A lysine on an exposed strand, with a glutamate two positions along, marked the binding site on the target, a DsrE family protein from Thermoplasmatales. Loops and helices supplied the surrounding surface. The binder was an antibody Fv, with VH and VL each numbered sequentially. All structures and binding effects were computed, not measured.

Target sequence: MADKALVIISSGEEAREKALTGIMYAVNAVKYKWLDDVRIIFFGPSEKLILSDDDEIRGNIEVIQKAGIIPTACAAIARDEGIEPKLIEMGIKVEYVGSIISSLIKEGYAVLTF

Starting Fv: VH: QVQLQESGPGLVKPSETLSLTCTVSGGSNTFKTYFWGWIRQPPGKGLEWIGSIYNMRTALYNPSLKSRVTISVDTSKNQFSLKMNSMTAADTAVYYCARVRHYVDYDDSGKSVEYFDYWGQGTLVTVSS VL: QSALTQPPSVSGAPGQRVAISCTGSSANIGSLGTIHWYQQLPRTAPKLLIYGNDKRASGVPDRFSGSQSGTSASLVITGLQPEDEADYFCQSYHIVNYVQVFGTGTKVTVL

This is the structural model for those sequences.
Amino acid sequence: MADKALVIISSGEEAREKALTGIMYAVNAVKYKWLDDVRIIFFGPSEKLILSDDDEIRGNIEVIQKAGIIPTACAAIARDEGIEPKLIEMGIKVEYVGSIISSLIKEGYAVLTF
Amino acid sequence: QVQLQESGPGLVKPSETLSLTCTVSGGSNTFKTYFWGWIRQPPGKGLEWIGSIYNMRTALYNPSLKSRVTISVDTSKNQFSLKMNSMTAADTAVYYCARVRHYVDYDDSGKSVEYFDYWGQGTLVTVSS
Amino acid sequence: QSALTQPPSVSGAPGQRVAISCTGSSANIGSLGTIHWYQQLPRTAPKLLIYGNDKRASGVPDRFSGSQSGTSASLVITGLQPEDEADYFCQSYHIVNYVQVFGTGTKVTVL
């Protein structure tokens, strides 16, 4: 019985509302104690989306952090796009996420993709 | 060259809250672009990570201490702080602040690297029962 | 959570080789995690010695070397010098839970 979730956010600017919906669910699940743990991984075009210099995106990142969620982005994509320093500057951890995702699946996390 | 200096009381009564401040100075690096941590060492014993704060936004804590520790930042003074509630004699230690380095080593199978490259001199905090 | 295990002490004569082990588990050392080493001279703060398993920090002599295999790591000091007498700590970072753990510490004595 899953009481923990991994929220993978892949959608970029082309599906901005889908990405924001994933963020909203993750934050609310922690805020209202719907789940015991929630992890967020930005994996794909979303890694550039979260660097957008607009109030909606920046506000959502701040809400994630205030909820005590450590946002993580994929190192491979961050390197290929040359955005790793910017992600780190925003307080986002940069990791190779394949082993993290796999480990969380093995630990019984329910996986949601946005 | 970056320099870190701890400040705060050397003596704390049992059940009270410890407040320590680390002042970061020197070097060409900006306070905002680095990560900062607290580590402690009981006399004659080993090192224990307390917690780290990432780019003034997100704090991670040692799970065994998380319920009573808060790390915060004052960017106007280039300072970060530790508050630890409900102190006991077991919390008597030298407290260090340190700079955290984090990166992914793309040349070595993507291994993740996180360590403490610059340390303060440490400040002894005694909890007197 | 558990500390990384190190021998409490090792000793050697000047010029000799000593090795310090650091043993963990998958809970401390993940497959992509790394081990770092610190030297602590008496009554001083720790100083970074080795990072990323095997890379020497700036100014560290090449007689210090590190390695990692599985859930174990080793610090080797060749050509042991009197000034190497200190405590040595390993430290890990777990990529999944982001927890940082220090080893139990090893006192190196130069005979």

Each candidate was built on and compared with the current lead, initially the starting Fv. Residues labelled VH or VL belong to the binder, and all others to the target.

## Candidate 1

With VH T58V, L60Q and S112N plus VL L32D, the Fv was predicted to grip the target better. In CDR-H2, VH Val58 added packing against Gln65, and both it and VH Gln60 retained contact with Ile70. VH Asn112 kept serine's hydrogen bond to Glu95 and also reached the Tyr96 backbone. VL Asp32 hydrogen-bonded to Ser99, which leucine had only grazed. No edit could be credited alone, and all four entered the lead.

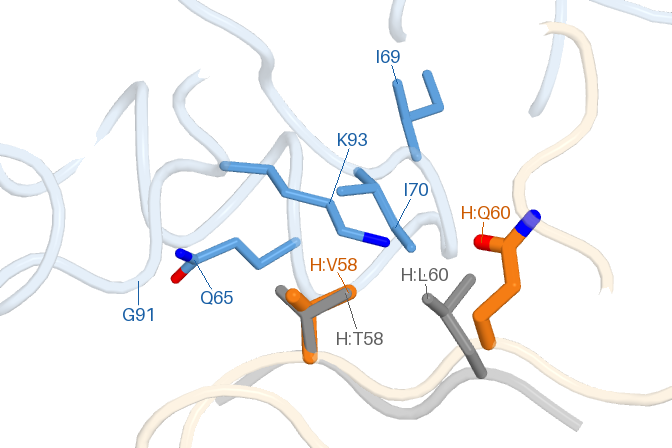
VH T58V and L60Q near Gln65 and Ile70, with old side chains gray, new ones orange and target residues blue. The close-ups each come from a single predicted structure, whose polar contacts are dashed; the text goes by what most predictions agree on, which may be fewer bonds.

## Candidate 2

The VL Y98E form was predicted to grip more tightly and became the current lead. This CDR-L3 tyrosine had packed against Arg39, Ile70 and Lys93 and hydrogen-bonded to Thr72. Glutamate kept only Arg39, but formed a salt bridge with it. Beside this basic patch, complementary charge apparently outweighed aromatic bulk.

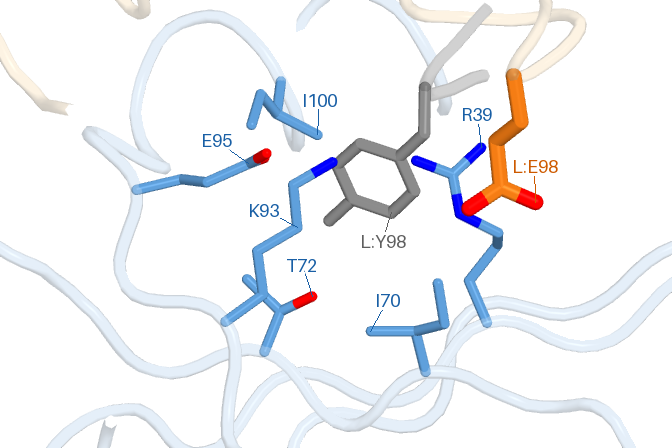
VL Y98E with Arg39, Ile70, Thr72 and Lys93.

## Candidate 3

A first look at VH F35Y and Y54K with VL D32N and Y93T suggested a large loss of binding. No reliable bound arrangement emerged. In the current lead, VH Tyr54 lay across Ile70, Gly91, Ile92 and Lys93 and hydrogen-bonded to the Ile92 backbone. Losing that ring and placing a positive charge near Lys93 may have contributed, although the other edits also altered contacting residues. None was kept.

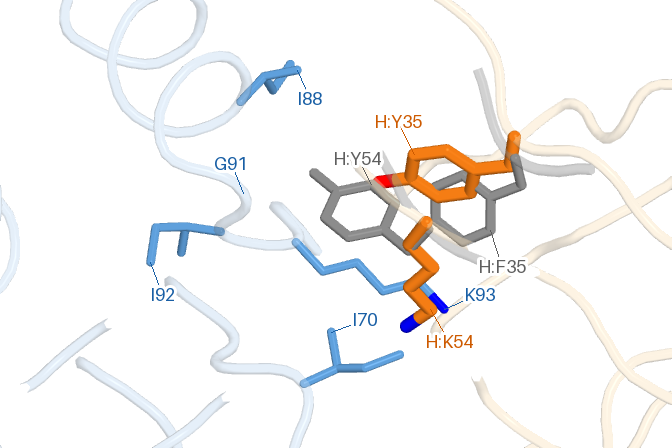
VH Y54K and F35Y laid onto the earlier design's pose, near Ile70, Ile92 and Lys93.

## Candidate 4

All told, the VH H102Y variant was predicted to bind more weakly and was dropped. This CDR-H3 histidine had packed against Lys93 and Glu95 and hydrogen-bonded to Glu95. Tyrosine bonded only to the Val94 backbone, while VH Tyr54 lost its bond to Ile92. Histidine's size and hydrogen bonding seemed a better match for this strand.

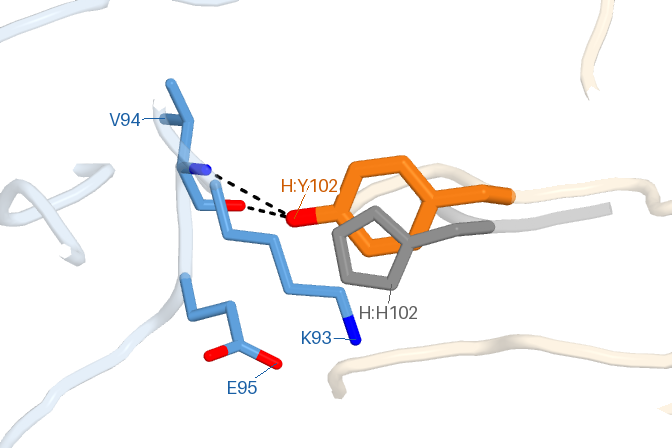
VH H102Y beside Lys93, Val94 and Glu95.

## Candidate 5

With VH Y54I, V58L and Q60I plus VL V96Y, the modelled grip was far worse, and the complex could not be placed with confidence. The VH edits changed the cluster around Ile70, removing the tyrosine's hydrogen-bonding hydroxyl. VL V96Y put a large ring where valine had fitted against Ser103 and Glu107. Either disruption could have mattered, and the set was discarded.

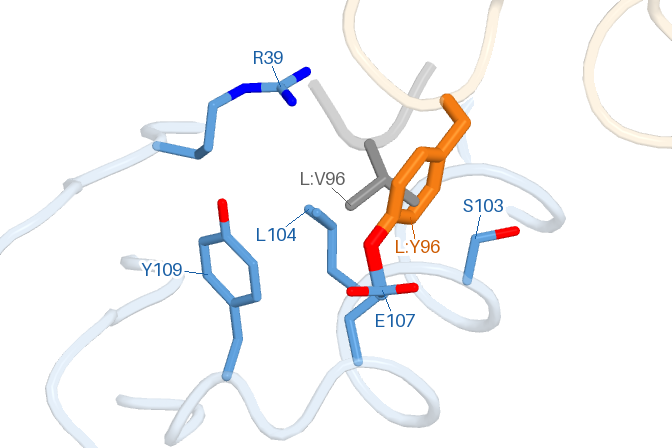
VL V96Y near Arg39, Ser103, Leu104 and Glu107.

## Candidate 6

The form carrying VH N55Q and H102T with VL S31N was predicted to grip far less tightly and was rejected. VH Gln55 packed against Glu89 and Gly91 but lost asparagine's hydrogen bond to the Ile88 backbone. VH Thr102 gave up histidine's contacts with Lys93 and Glu95, and VL Asn31 lost a marginal contact with Ser99. The missing hydrogen bonds, including that from VH Tyr54 to Ile92, offered a plausible explanation.

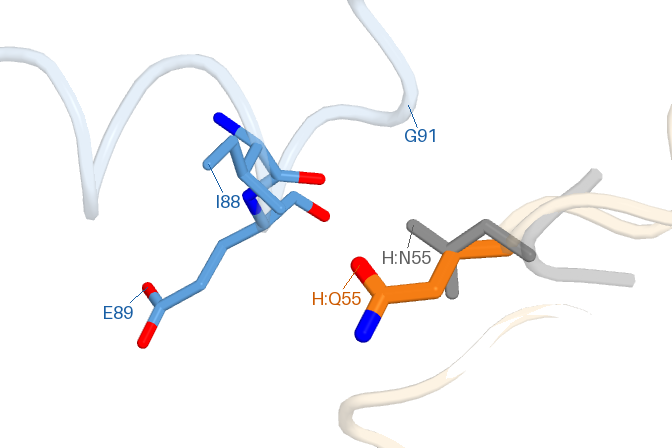
VH N55Q beside Ile88, Glu89 and Gly91.

## Candidate 7

In the prediction, VH Y54R with Y106E appeared to hurt binding severely, leaving no dependable pose. Both edits exchanged a contacting aromatic ring for a charge. VH Tyr106 had packed against Ala75, Ala76 and Arg79 and bonded to the alanines' backbone, while arginine at VH position 54 risked repelling Lys93. Their effects could not be separated, and neither was retained.

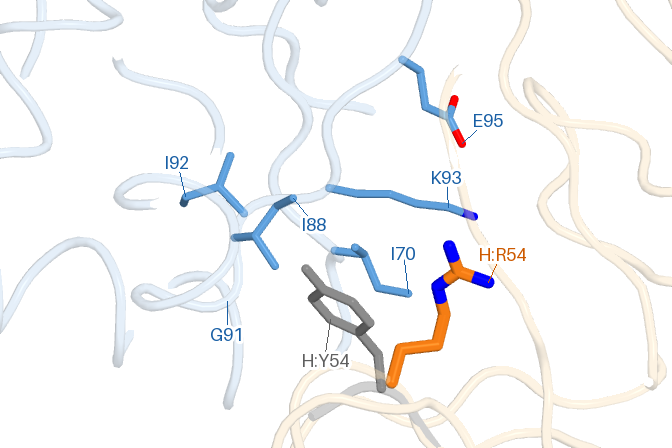
VH Y54R laid onto the earlier design's pose, near Ile70, Ile92 and Lys93.

## Candidate 8

Overall, the VL V96G variant was computed to bind more weakly and was set aside. Glycine preserved the backbone hydrogen bond to Arg39 but lost valine's packing against Ser103 and Glu107. VH Tyr54 again lost its bond to Ile92. A compact side chain against this helix probably helped seat the Fv.

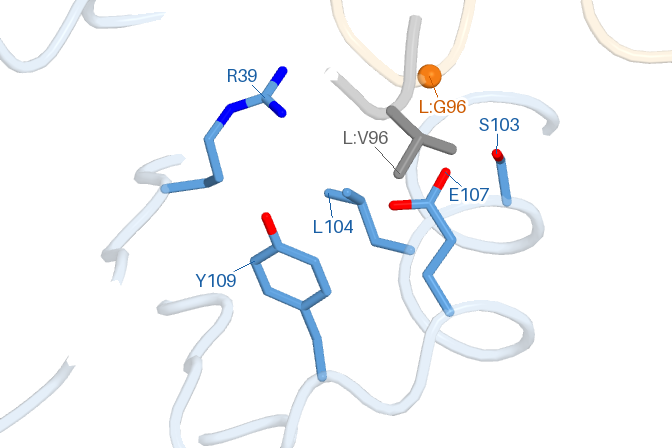
VL V96G with Arg39, Ser103 and Glu107.

## Candidate 9

With VH H102D and G110I plus VL D32Q, the expected grip was far worse, and no credible complex formed. VH Asp102 would have placed a negative charge beside Glu95, histidine's former partner. VH Gly110 had only brushed Tyr96, whereas VL Asp32 had hydrogen-bonded to Ser99 and Ser103. Repulsion was one possible cause, and the current lead stood.

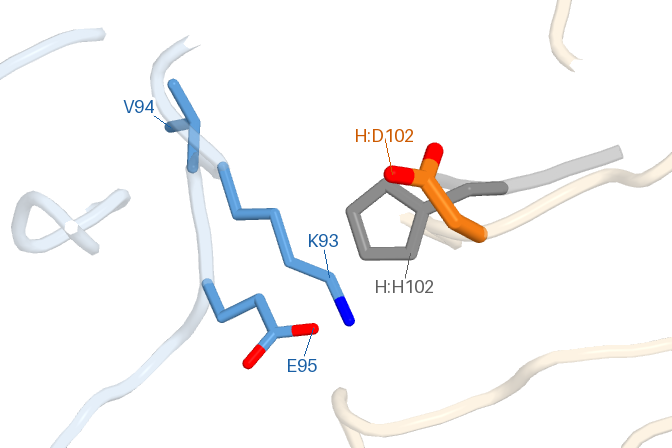
VH H102D near Lys93, Val94 and Glu95.

## Candidate 10

The VH T33A, V113I and E114H form was predicted to grip more tightly and became the current lead. VH Glu114 had paired with Lys93 but sat close to the like-charged Glu95. Histidine hydrogen-bonded to Glu95 instead, while VL Glu98 took up the Lys93 salt bridge and VH Lys32 gained one with Glu89. VH Ala33 merely grazed Ile88, and VH Ile113 made no lasting contact. Improved charge pairing was a likely explanation, though no edit was tested alone.

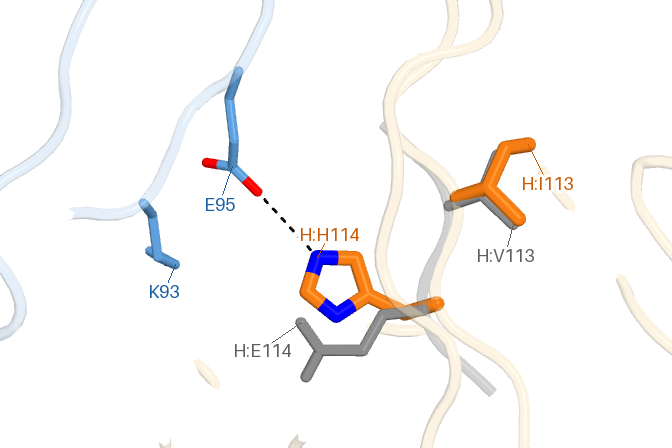
VH E114H and V113I with Lys93 and Glu95.

## Candidate 11

On assessment, VH F31W with Y103T seemed to help predicted binding, and both were carried forward. Neither position touched the target consistently, before or after. VH Phe35 regained packing against Lys93, but the contacts otherwise left the gain unexplained.

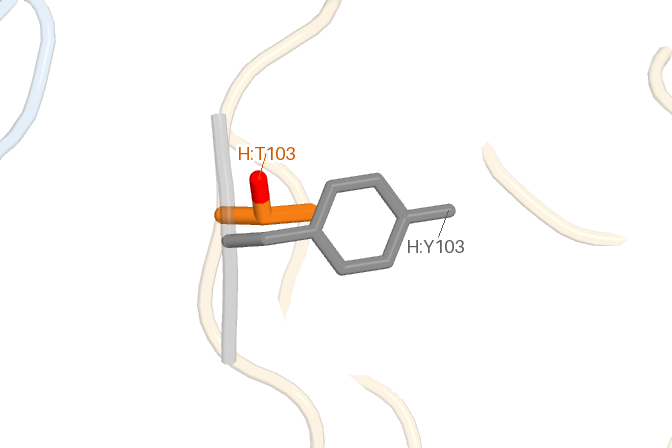
VH Y103T, with no target residue close enough to be drawn.

## Candidate 12

Taken together, VH Y54P, R57S, Q60A and S109R gave much weaker predicted binding and no trustworthy pose. The edits removed the ring beside Ile92, replaced the arginine bonded to the Glu89 backbone, shortened a side chain on Ile70 and added bulk beside Tyr96. Proline may also have distorted CDR-H2. All were discarded.

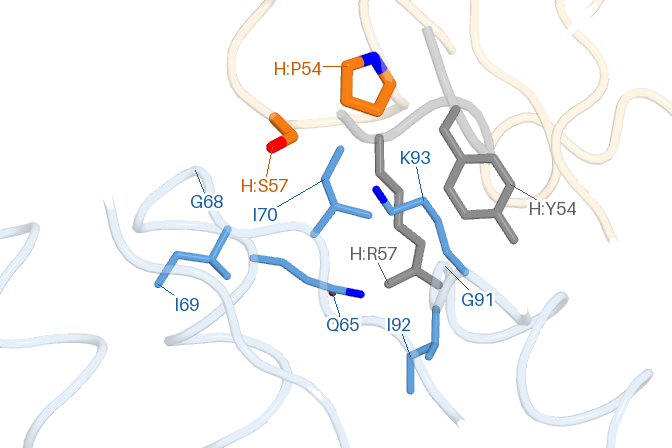
VH Y54P and R57S near Ile70, Gly91, Ile92 and Lys93.

## Candidate 13

With VH R101K and I113L plus VL N53D and I95E, the modelled grip was about the same. Only VL position 95 engaged the target. Glutamate there kept isoleucine's packing against Ile100, hydrogen-bonded to Ser103 and bonded through its backbone to Arg39. The cost of partly burying a charge may have offset these additions. The current lead was unchanged.

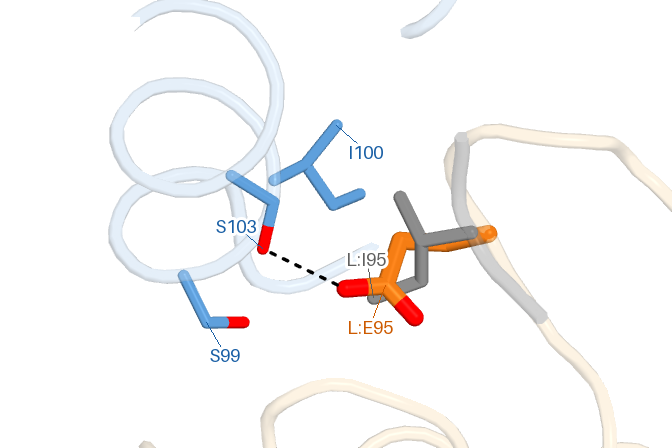
VL I95E beside Ser99, Ile100 and Ser103.

## Candidate 14

The form with VH V100L and R101P plus VL N28L and G33I was predicted to grip more tightly and became the current lead. None of these positions contacted the target steadily in either form, and VH His102 lost its packing against Lys93. The contacts did not explain the gain, although the shapes of CDR-H3 and CDR-L1 may have been stabilized.

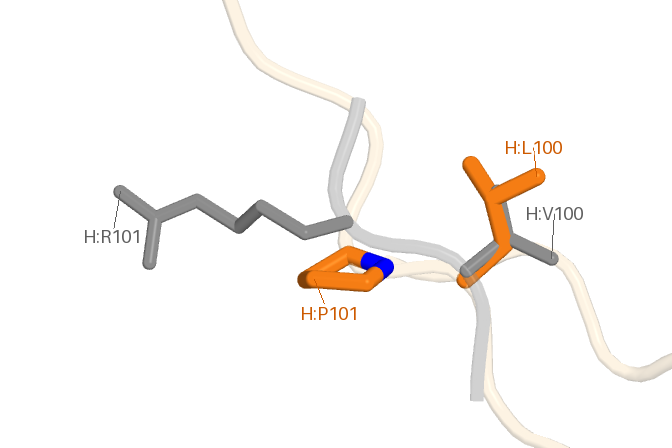
VH V100L and R101P, with no target residue near enough to be drawn.

## Candidate 15

A check of VH K32V suggested little change in predicted binding, and it was not adopted. The CDR-H1 lysine had packed against Glu89 and formed a salt bridge with it, whereas valine only skimmed Ile88 and Glu89. That bridge apparently contributed little, perhaps because water competed for both charges.

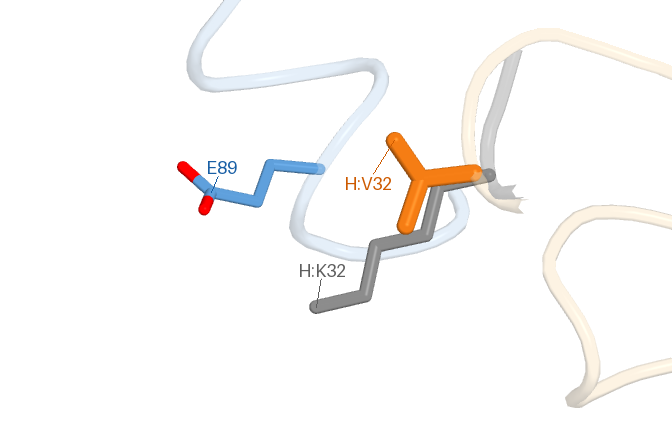
VH K32V beside Glu89.

## Final design and target preferences

Candidate 14 was the best design, combining its own edits with those of candidates 1, 2, 10 and 11. It was predicted to bind far better than the starting Fv, with a confidently modelled interface.

Final Fv: VH: QVQLQESGPGLVKPSETLSLTCTVSGGSNTWKAYFWGWIRQPPGKGLEWIGSIYNMRVAQYNPSLKSRVTISVDTSKNQFSLKMNSMTAADTAVYYCARLPHTVDYDDSGKNIHYFDYWGQGTLVTVSS VL: QSALTQPPSVSGAPGQRVAISCTGSSALIGSDITIHWYQQLPRTAPKLLIYGNDKRASGVPDRFSGSQSGTSASLVITGLQPEDEADYFCQSYHIVNEVQVFGTGTKVTVL

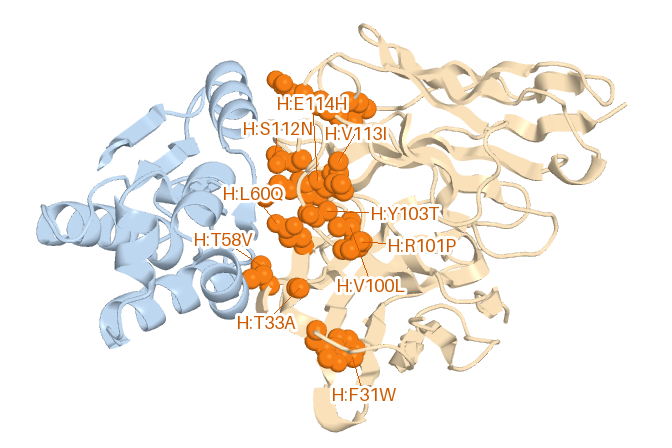
The whole final complex, with the target pale blue, the binder pale orange and side chains that differ from the start as orange spheres.

The predictions favored an acidic residue, VL Glu98, between Arg39 and Lys93, and hydrogen-bonding partners that were not acidic, VH Asn112 and His114, facing Glu95. Around Ile70 and the Gly91 loop, they favored VH Tyr54, supported by VH Phe35, Val58 and Gln60, with VH Asn55 and Arg57 bonding to the target backbone. The helix bearing Ser103 suited a compact hydrophobic residue, VL Val96, while VH Val104 and Tyr106 covered Tyr96 and Arg79.

The predictions argued against replacing VH Tyr54, although it was only ever edited in combination, and against replacing VH His102 or removing the VL Val96 side chain. Negative charge near Glu95 also appeared unfavorable. The salt bridge to Glu89 seemed dispensable, whereas loop positions without direct contacts still influenced predicted binding.